Changing a nanobody against an integron gene cassette protein

Target, a bacterial integron gene cassette protein: MTAIGIPKDVQSSAQQIVERFNQANLRSSAVYVARFKGMYLYLDRKDYGSAPVAICRLKYTGSFNNWGFAIFKHSSNRYDSEEFMFPGAIYLDGTIEGAMRCSLEAYPP

Starting nanobody, numbered sequentially along the chain: DVQLVESGGGLVQPGGSLRLSCAASGFTFSSSVMSWFRQAPGKEREFIGAITGSGYPMYYADSEKGRFTISRDNSKNTLYLQMNSLRPEDTAVYYCAAEVRSGGWGYDAIDYWGQGTLVTVSS

Folding the sequences together gives this model.
Amino acid sequence: MTAIGIPKDVQSSAQQIVERFNQANLRSSAVYVARFKGMYLYLDRKDYGSAPVAICRLKYTGSFNNWGFAIFKHSSNRYDSEEFMFPGAIYLDGTIEGAMRCSLEAYPP
Amino acid sequence: DVQLVESGGGLVQPGGSLRLSCAASGFTFSSSVMSWFRQAPGKEREFIGAITGSGYPMYYADSEKGRFTISRDNSKNTLYLQMNSLRPEDTAVYYCAAEVRSGGWGYDAIDYWGQGTLVTVSS
Repeated sequence: MTAIGIPKDVQSSAQQIVERFNQANLRSSAVYVARFKGMYLYLDRKDYGSAPVAICRLKYTGSFNNWGFAIFKHSSNRYDSEEFMFPGAIYLDGTIEGAMRCSLEAYPP
Repeated sequence: DVQLVESGGGLVQPGGSLRLSCAASGFTFSSSVMSWFRQAPGKEREFIGAITGSGYPMYYADSEKGRFTISRDNSKNTLYLQMNSLRPEDTAVYYCAAEVRSGGWGYDAIDYWGQGTLVTVSS
């Protein structure tokens, strides 16, 4: 019986993408941290060495470059997959990289 | 100058279909987030859906998801809304909107609005 969740090889590939994005785009100002739970990839971020805070969540849909996106809204303390009116929405394209670029604009370090 | 011009509105019977178009000019269409809104008489403006330049779609409510389809043709700088199974409650002015700059939150994210096209669904 297959466990419910993101396949381990997909998790490994996603983790590598997040790590490469951090190295290429963020240097020492911020670090995204990936967490996997159920069908979701949670991206938290440590800004200037702070504790991680929720940034966005990606839903695995069975296709690696077709992730569902939800921005974390601090005003309501929830992930909102129906919110598109925020800075950086233009970068959403179904990829993890697009979601990270999007969330950098929405929540600058 | 930026222009968003909606067309395709009109009178339609319940159960009918319409395809709305929004012709865009004056900005880089392929890198914009394009969206549709509507405003029924006496109601607040309502988000219907959006689509990014890469074709990533977002829809507001499940009740609209099965009946309305947002699409875009970047080669023609045109945004579309296919509306099926229309109901009298769909009567509204429909607006095209563009997010071109990575700006603020809520309606502050919208840089340009069209003038609207009226859809009337006669019971």

Nothing here is measured: every structure and every effect on binding is a computed prediction.

1. Is the G106V design predicted to bind the target worse than the starting nanobody, the first reference? Result: Yes, far worse. Binder Gly106, in CDR3, makes a backbone-to-backbone hydrogen bond with target Met85. With valine there, the nanobody has no reliable placement on the target. Glycine lacks a side chain and can adopt unusual backbone angles, so a branched residue probably crowds this close approach or distorts the loop. The change is dropped.

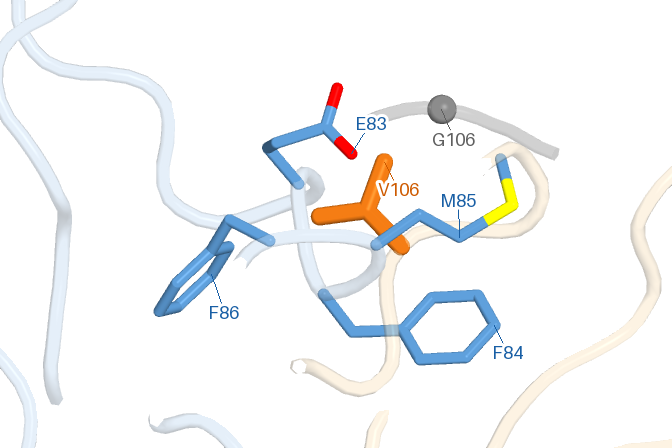
G106V laid onto the reference pose, with the old residue in gray, the new in orange and target Glu83, Phe84, Met85 and Phe86 in blue. The close-ups each come from a single predicted structure, whose polar contacts are dashed; the description keeps to bonds found in a majority of the models.

2. Were the binder to carry G106M, how would it fare against the target? Result: Likely far worse than the reference. Methionine is flexible and unbranched, yet the predicted complex again becomes uncertain, along with the backbone bond to target Met85. Branching alone therefore seems not to be the problem. Glycine stays.

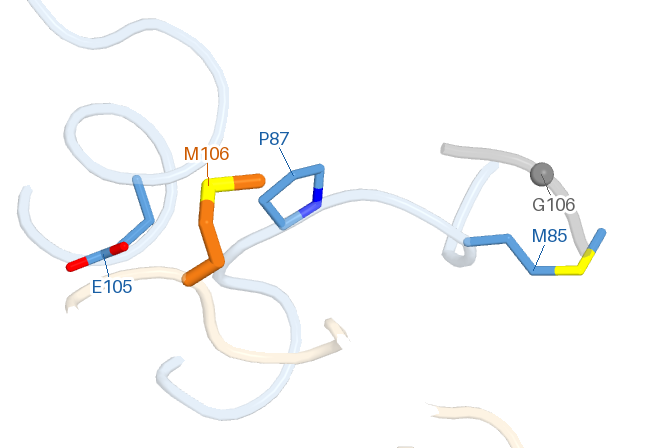
G106M laid onto the reference pose, near target Met85, Pro87 and Glu105.

3. Would M58W be expected to help or hurt the interaction? Result: Help. Binder Met58, in CDR2, rests against target Phe84. Tryptophan keeps that contact, reaches target Ala89 and hydrogen-bonds to the backbone of target Glu83 and Phe84. Elsewhere, the backbone of binder Ala61 gains a hydrogen bond to target Glu82, and binder Tyr107 meets target Phe84. The indole plausibly suits this site by combining a broad nonpolar face with an NH donor. This design becomes the reference.

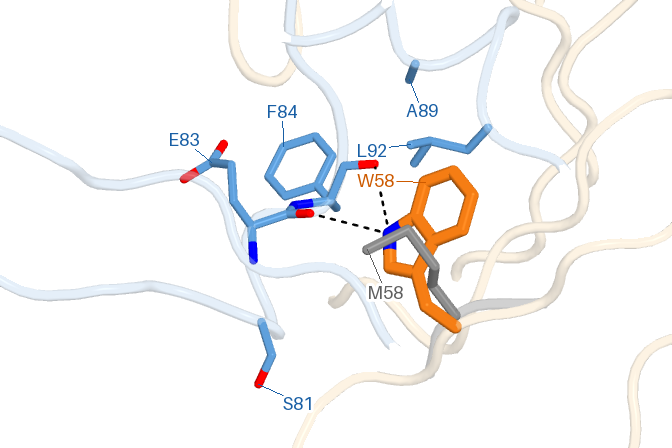
M58W among target Ser81, Glu83, Phe84, Ala89 and Leu92.

4. With binder Trp58 in place, is the G106M design predicted to bind worse than the reference? Result: Yes, far worse. The glycine still bonds to the backbone of target Met85 in the reference, and methionine again leaves no dependable binding arrangement. The added CDR2 contacts apparently cannot make up for disturbing CDR3, and the reference stands.

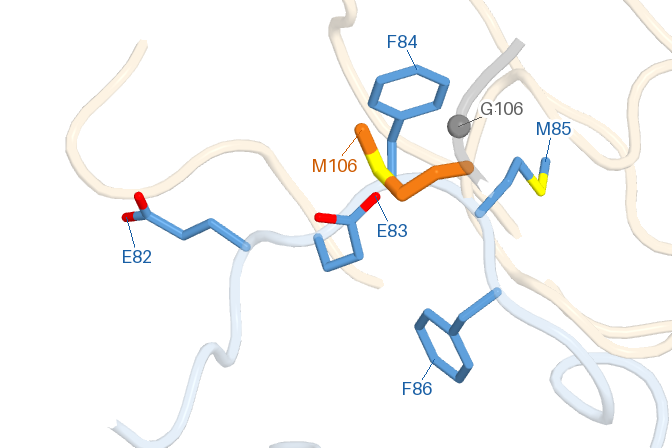
G106M overlaid on the reference pose, beside target Glu82 through Phe86.

5. How would a binder carrying G106T+Y107W fare? Result: Likely far worse than the reference. In the reference CDR3, Gly106 bonds to target Met85 and Tyr107 lies against target Phe84. With both enlarged, the binder cannot be placed with confidence. Losing the glycine may be enough to explain this, so the design says little about tryptophan at 107. Neither change is kept.

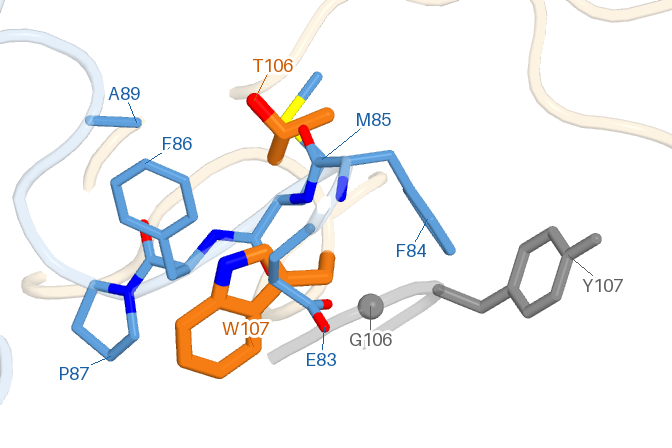
G106T+Y107W overlaid on the reference pose, near target Phe84, Met85, Phe86 and Pro87.

6. Would W105I help or hurt predicted binding? Result: Hurt, by a large margin. Binder Trp105, in CDR3, spreads across target Ile71, Glu83, Phe86, Pro87, Ala106 and Tyr107. Isoleucine yields no trustworthy complex. It is also hydrophobic, but much smaller and without a flat ring, which suggests that this largely nonpolar patch needs broad coverage. Tryptophan stays.

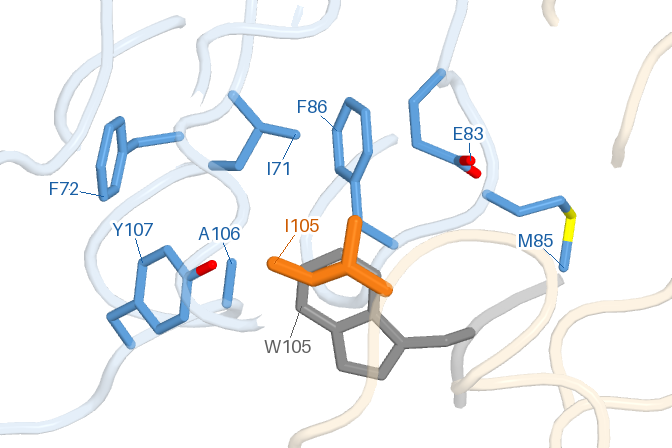
W105I with target residues including Ile71, Phe86, Ala106 and Tyr107.

7. Is the G106I design expected to bind worse than the reference? Result: Yes, far worse. Where glycine pairs with the backbone of target Met85, isoleucine leaves the binding mode unresolved. Like valine and threonine it branches next to the backbone, though the methionine designs suggest that a side chain need not branch to be unwelcome here. The change is discarded.

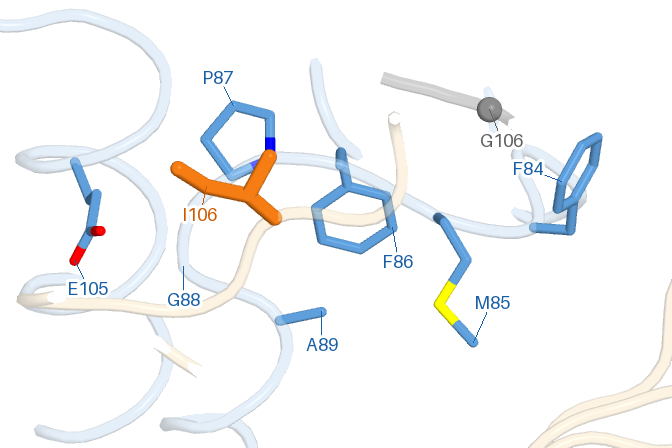
G106I laid onto the reference pose, near target Phe84 through Ala89 and Glu105.

8. Were the binder to carry G106K, how would it compare? Result: Likely far worse than the reference. Lysine puts a long, positively charged side chain at the backbone contact with target Met85, and no convincing complex emerges. Since charged and nonpolar replacements fare alike, the probable requirement is glycine's small size or backbone freedom. The reference is unchanged.

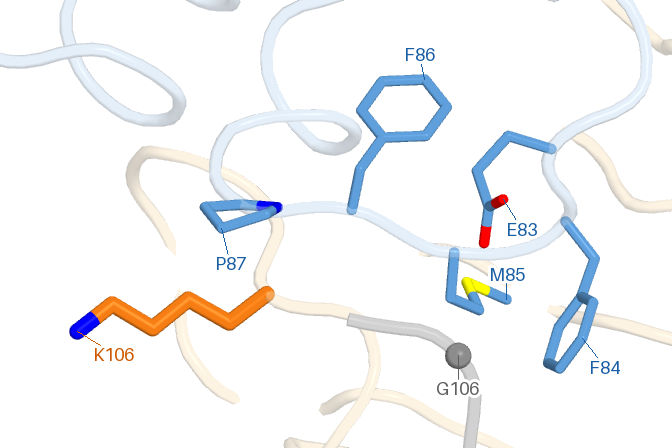
G106K laid onto the reference pose, beside target Glu83 through Pro87.

9. Would S31R+A109G help or hurt the modelled interaction? Result: Hurt, severely. Binder Ser31, in CDR1, only grazes target Ile90, while binder Ala109, in CDR3, sits against target Met85. After the changes, the nanobody's position is too uncertain to read contacts from. Arginine may crowd the rim, or glycine may remove a useful methyl group and loosen the loop; the two effects cannot be separated. Both changes are dropped.

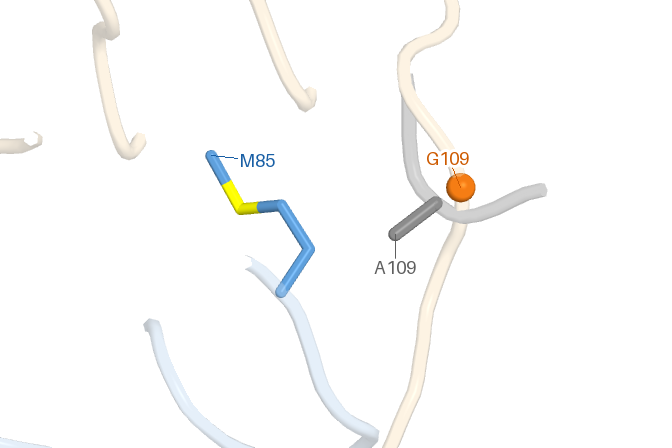
A109G overlaid on the reference pose, next to target Met85.

10. Is the E99Q design predicted to bind worse than the reference? Result: No, better. Binder Glu99, in CDR3, contacts target Met85. Glutamine retains this and adds a hydrogen bond to the backbone of target Phe86, although the bond from binder Ala61 to target Glu82 disappears. A neutral amide can donate a hydrogen bond and costs less to bury than a carboxylate, which may explain the gain. This design becomes the reference.

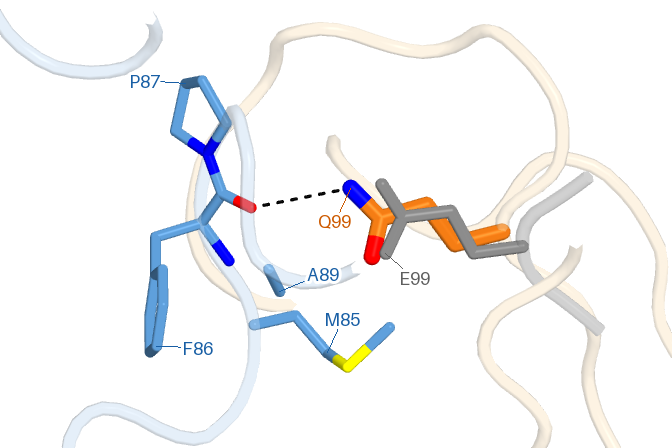
E99Q beside target Met85, Phe86, Pro87 and Ala89.

11. How would the binder fare with S54A+S102G? Result: Likely better than the reference. Binder Ser54, in CDR2, hydrogen-bonds to the backbone of target Leu92; alanine gives that up and rests on target Asp93. Binder Ser102, in CDR3, has no consistent partner, and glycine just brushes target Pro87. Binder Ser35 and Ala50 gain contact with target Phe84, binder Tyr56 shifts its packing from target Asp93 and Gly94 to Phe69, and binder Val33 leaves target Met85. Smaller residues may let the loops settle differently, but neither change can be credited alone. Both enter the reference.

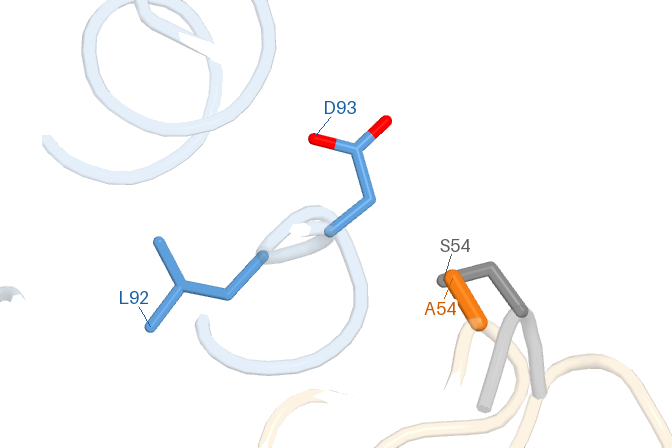
S54A next to target Leu92 and Asp93.

12. Would G103T be expected to help or hurt binding? Result: Neither, really. Binder Gly103, in CDR3, skims target Pro87, and threonine makes no lasting contact. Binder Val33, Thr52 and Tyr56 pick up target Met85, Ile90 and Asp93 respectively, while binder Ser35 and Ala50 lose target Phe84 and binder Trp58 loses target Glu82. These shifts seem to cancel. This glycine tolerates replacement, but the change is not carried forward.

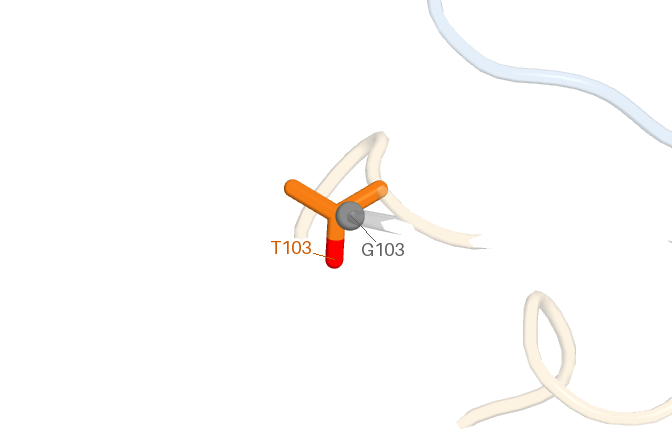
G103T, with no target residue close enough to be drawn.

13. Is the P57I design computed to bind worse than the reference? Result: No, better. Neither proline nor isoleucine at this CDR2 position keeps in contact with the target. Elsewhere, binder Val33 and Ile110 gain contact with target Phe84. Binder Gln99, which in the reference touches target Phe84 and bonds to its backbone, leaves it and bonds to the backbone of target Phe86 again. Any benefit appears indirect, perhaps from releasing proline's backbone constraint; the contacts do not settle the cause. This design becomes the reference.

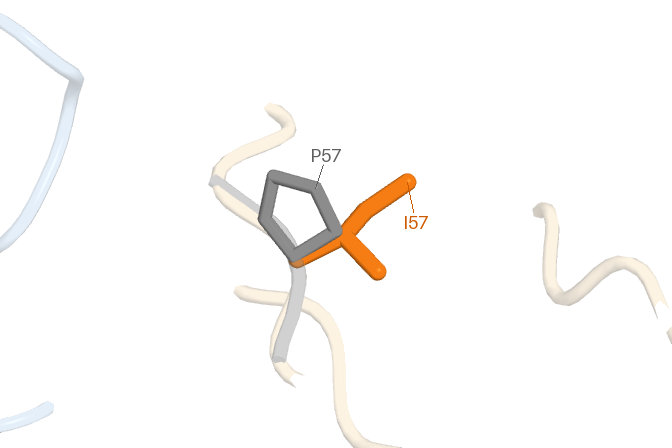
P57I, with no target residue near enough to show.

14. Were the binder to carry W58F, how would it fare? Result: Likely worse than the reference. Binder Trp58 now lies against target Glu82, Phe84, Ala89 and Leu92 and bonds to the backbone of target Glu83. Phenylalanine touches target Glu82, Glu83, Phe84 and Leu92 but loses Ala89 and the hydrogen bond. Binder Thr52 also stops packing against target Leu92. Both phenylalanine and methionine lack the indole's breadth and its NH, a plausible reason that each trails tryptophan. The reference stands.

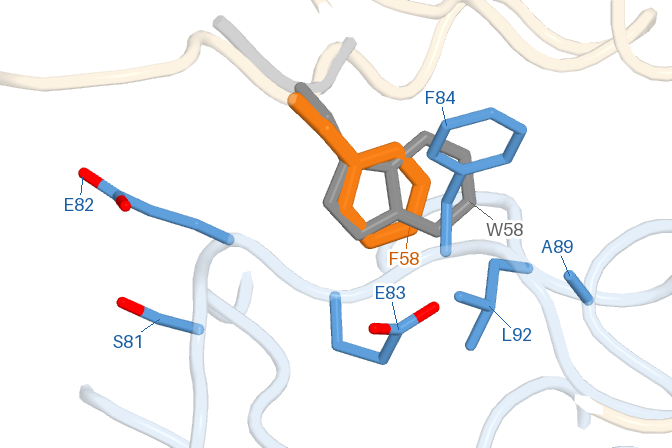
W58F among target Ser81 through Phe84, Ala89 and Leu92.

15. Would Y56S+G104Y help or hurt the predicted interaction? Result: Hurt, greatly. Binder Tyr56, in CDR2, bonds to the backbone of target Phe69 and leans on target Phe69 and Leu92. Binder Gly104, in CDR3, lightly touches target Met85, Phe86 and Pro87. The altered binder finds no well-defined position. Serine is probably too short to replace the tyrosine, and a new ring at 104 may clash, so either change could be responsible. Neither is kept.

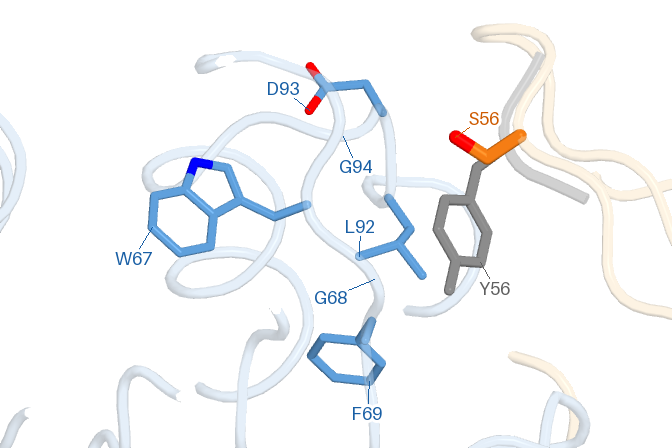
Y56S laid onto the reference pose, near target Trp67, Phe69, Leu92 and Asp93.

16. Is the T52S+I110T design predicted to bind worse than the reference? Result: Yes, it is worse. In CDR2, serine preserves binder Thr52's hydrogen bond to the backbone of target Leu92 but loses the packing against that residue. In CDR3, binder Ile110 contacts target Phe84 and Met85, whereas threonine scarcely reaches Met85. Both changes remove nonpolar surface, which probably accounts for the decline, though their shares are unknown. Both are dropped.

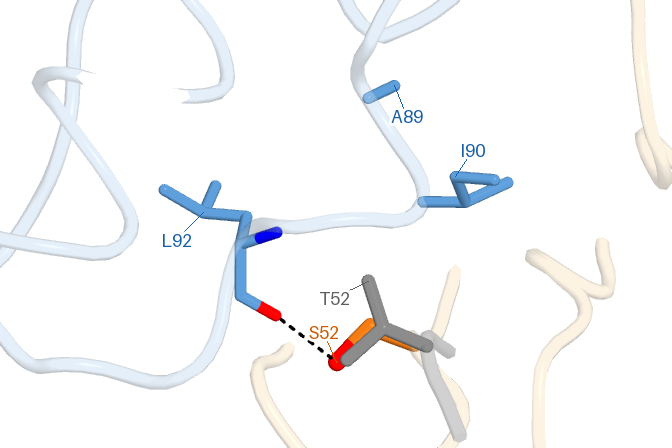
T52S near target Ala89, Ile90 and Leu92.

The best design overall is that of paragraph 13, carrying S54A+P57I+M58W+E99Q+S102G. It is predicted to bind far better than the starting nanobody, and its interface is modelled with confidence.

Final sequence: DVQLVESGGGLVQPGGSLRLSCAASGFTFSSSVMSWFRQAPGKEREFIGAITGAGYIWYYADSEKGRFTISRDNSKNTLYLQMNSLRPEDTAVYYCAAQVRGGGWGYDAIDYWGQGTLVTVSS

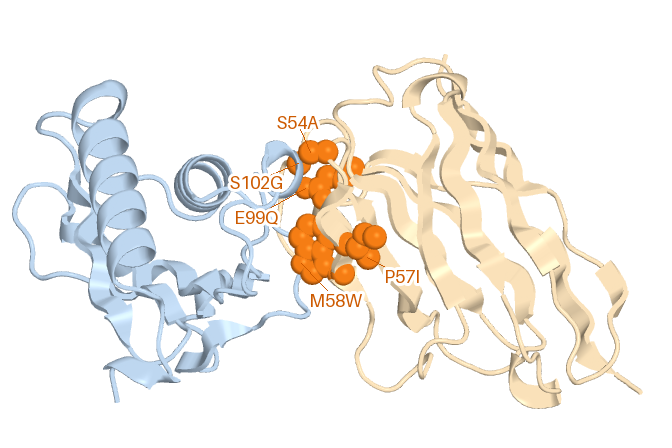
The whole final complex, with the target in pale blue, the binder in pale orange and side chains that differ from the start as orange spheres.

The predictions favor a binder that covers the target's nonpolar loop residues while hydrogen-bonding to the nearby backbone. Target Phe84 is central, surrounded by binder Val33, Ser35, Phe37, Phe47, Ala50, Trp58 and Ile110. Target Met85 is met by binder Tyr107, Ala109 and Ile110.

In the binder, the clearest preferences are glycine at 106 for the backbone bond to target Met85, a broad tryptophan ring at 105, a tryptophan that both packs and donates a hydrogen bond at 58, and neutral glutamine over glutamate at 99. Isoleucine is favored over proline at 57, apparently indirectly. Paired changes give more tentative support to small residues at 54 and 102 and to keeping binder Thr52, Tyr56, Ala109 and Ile110. The predictions argue against adding bulk at binder position 106, shrinking either of these tryptophans, or trimming the nonpolar groups that cover target Phe84, Met85 and Leu92.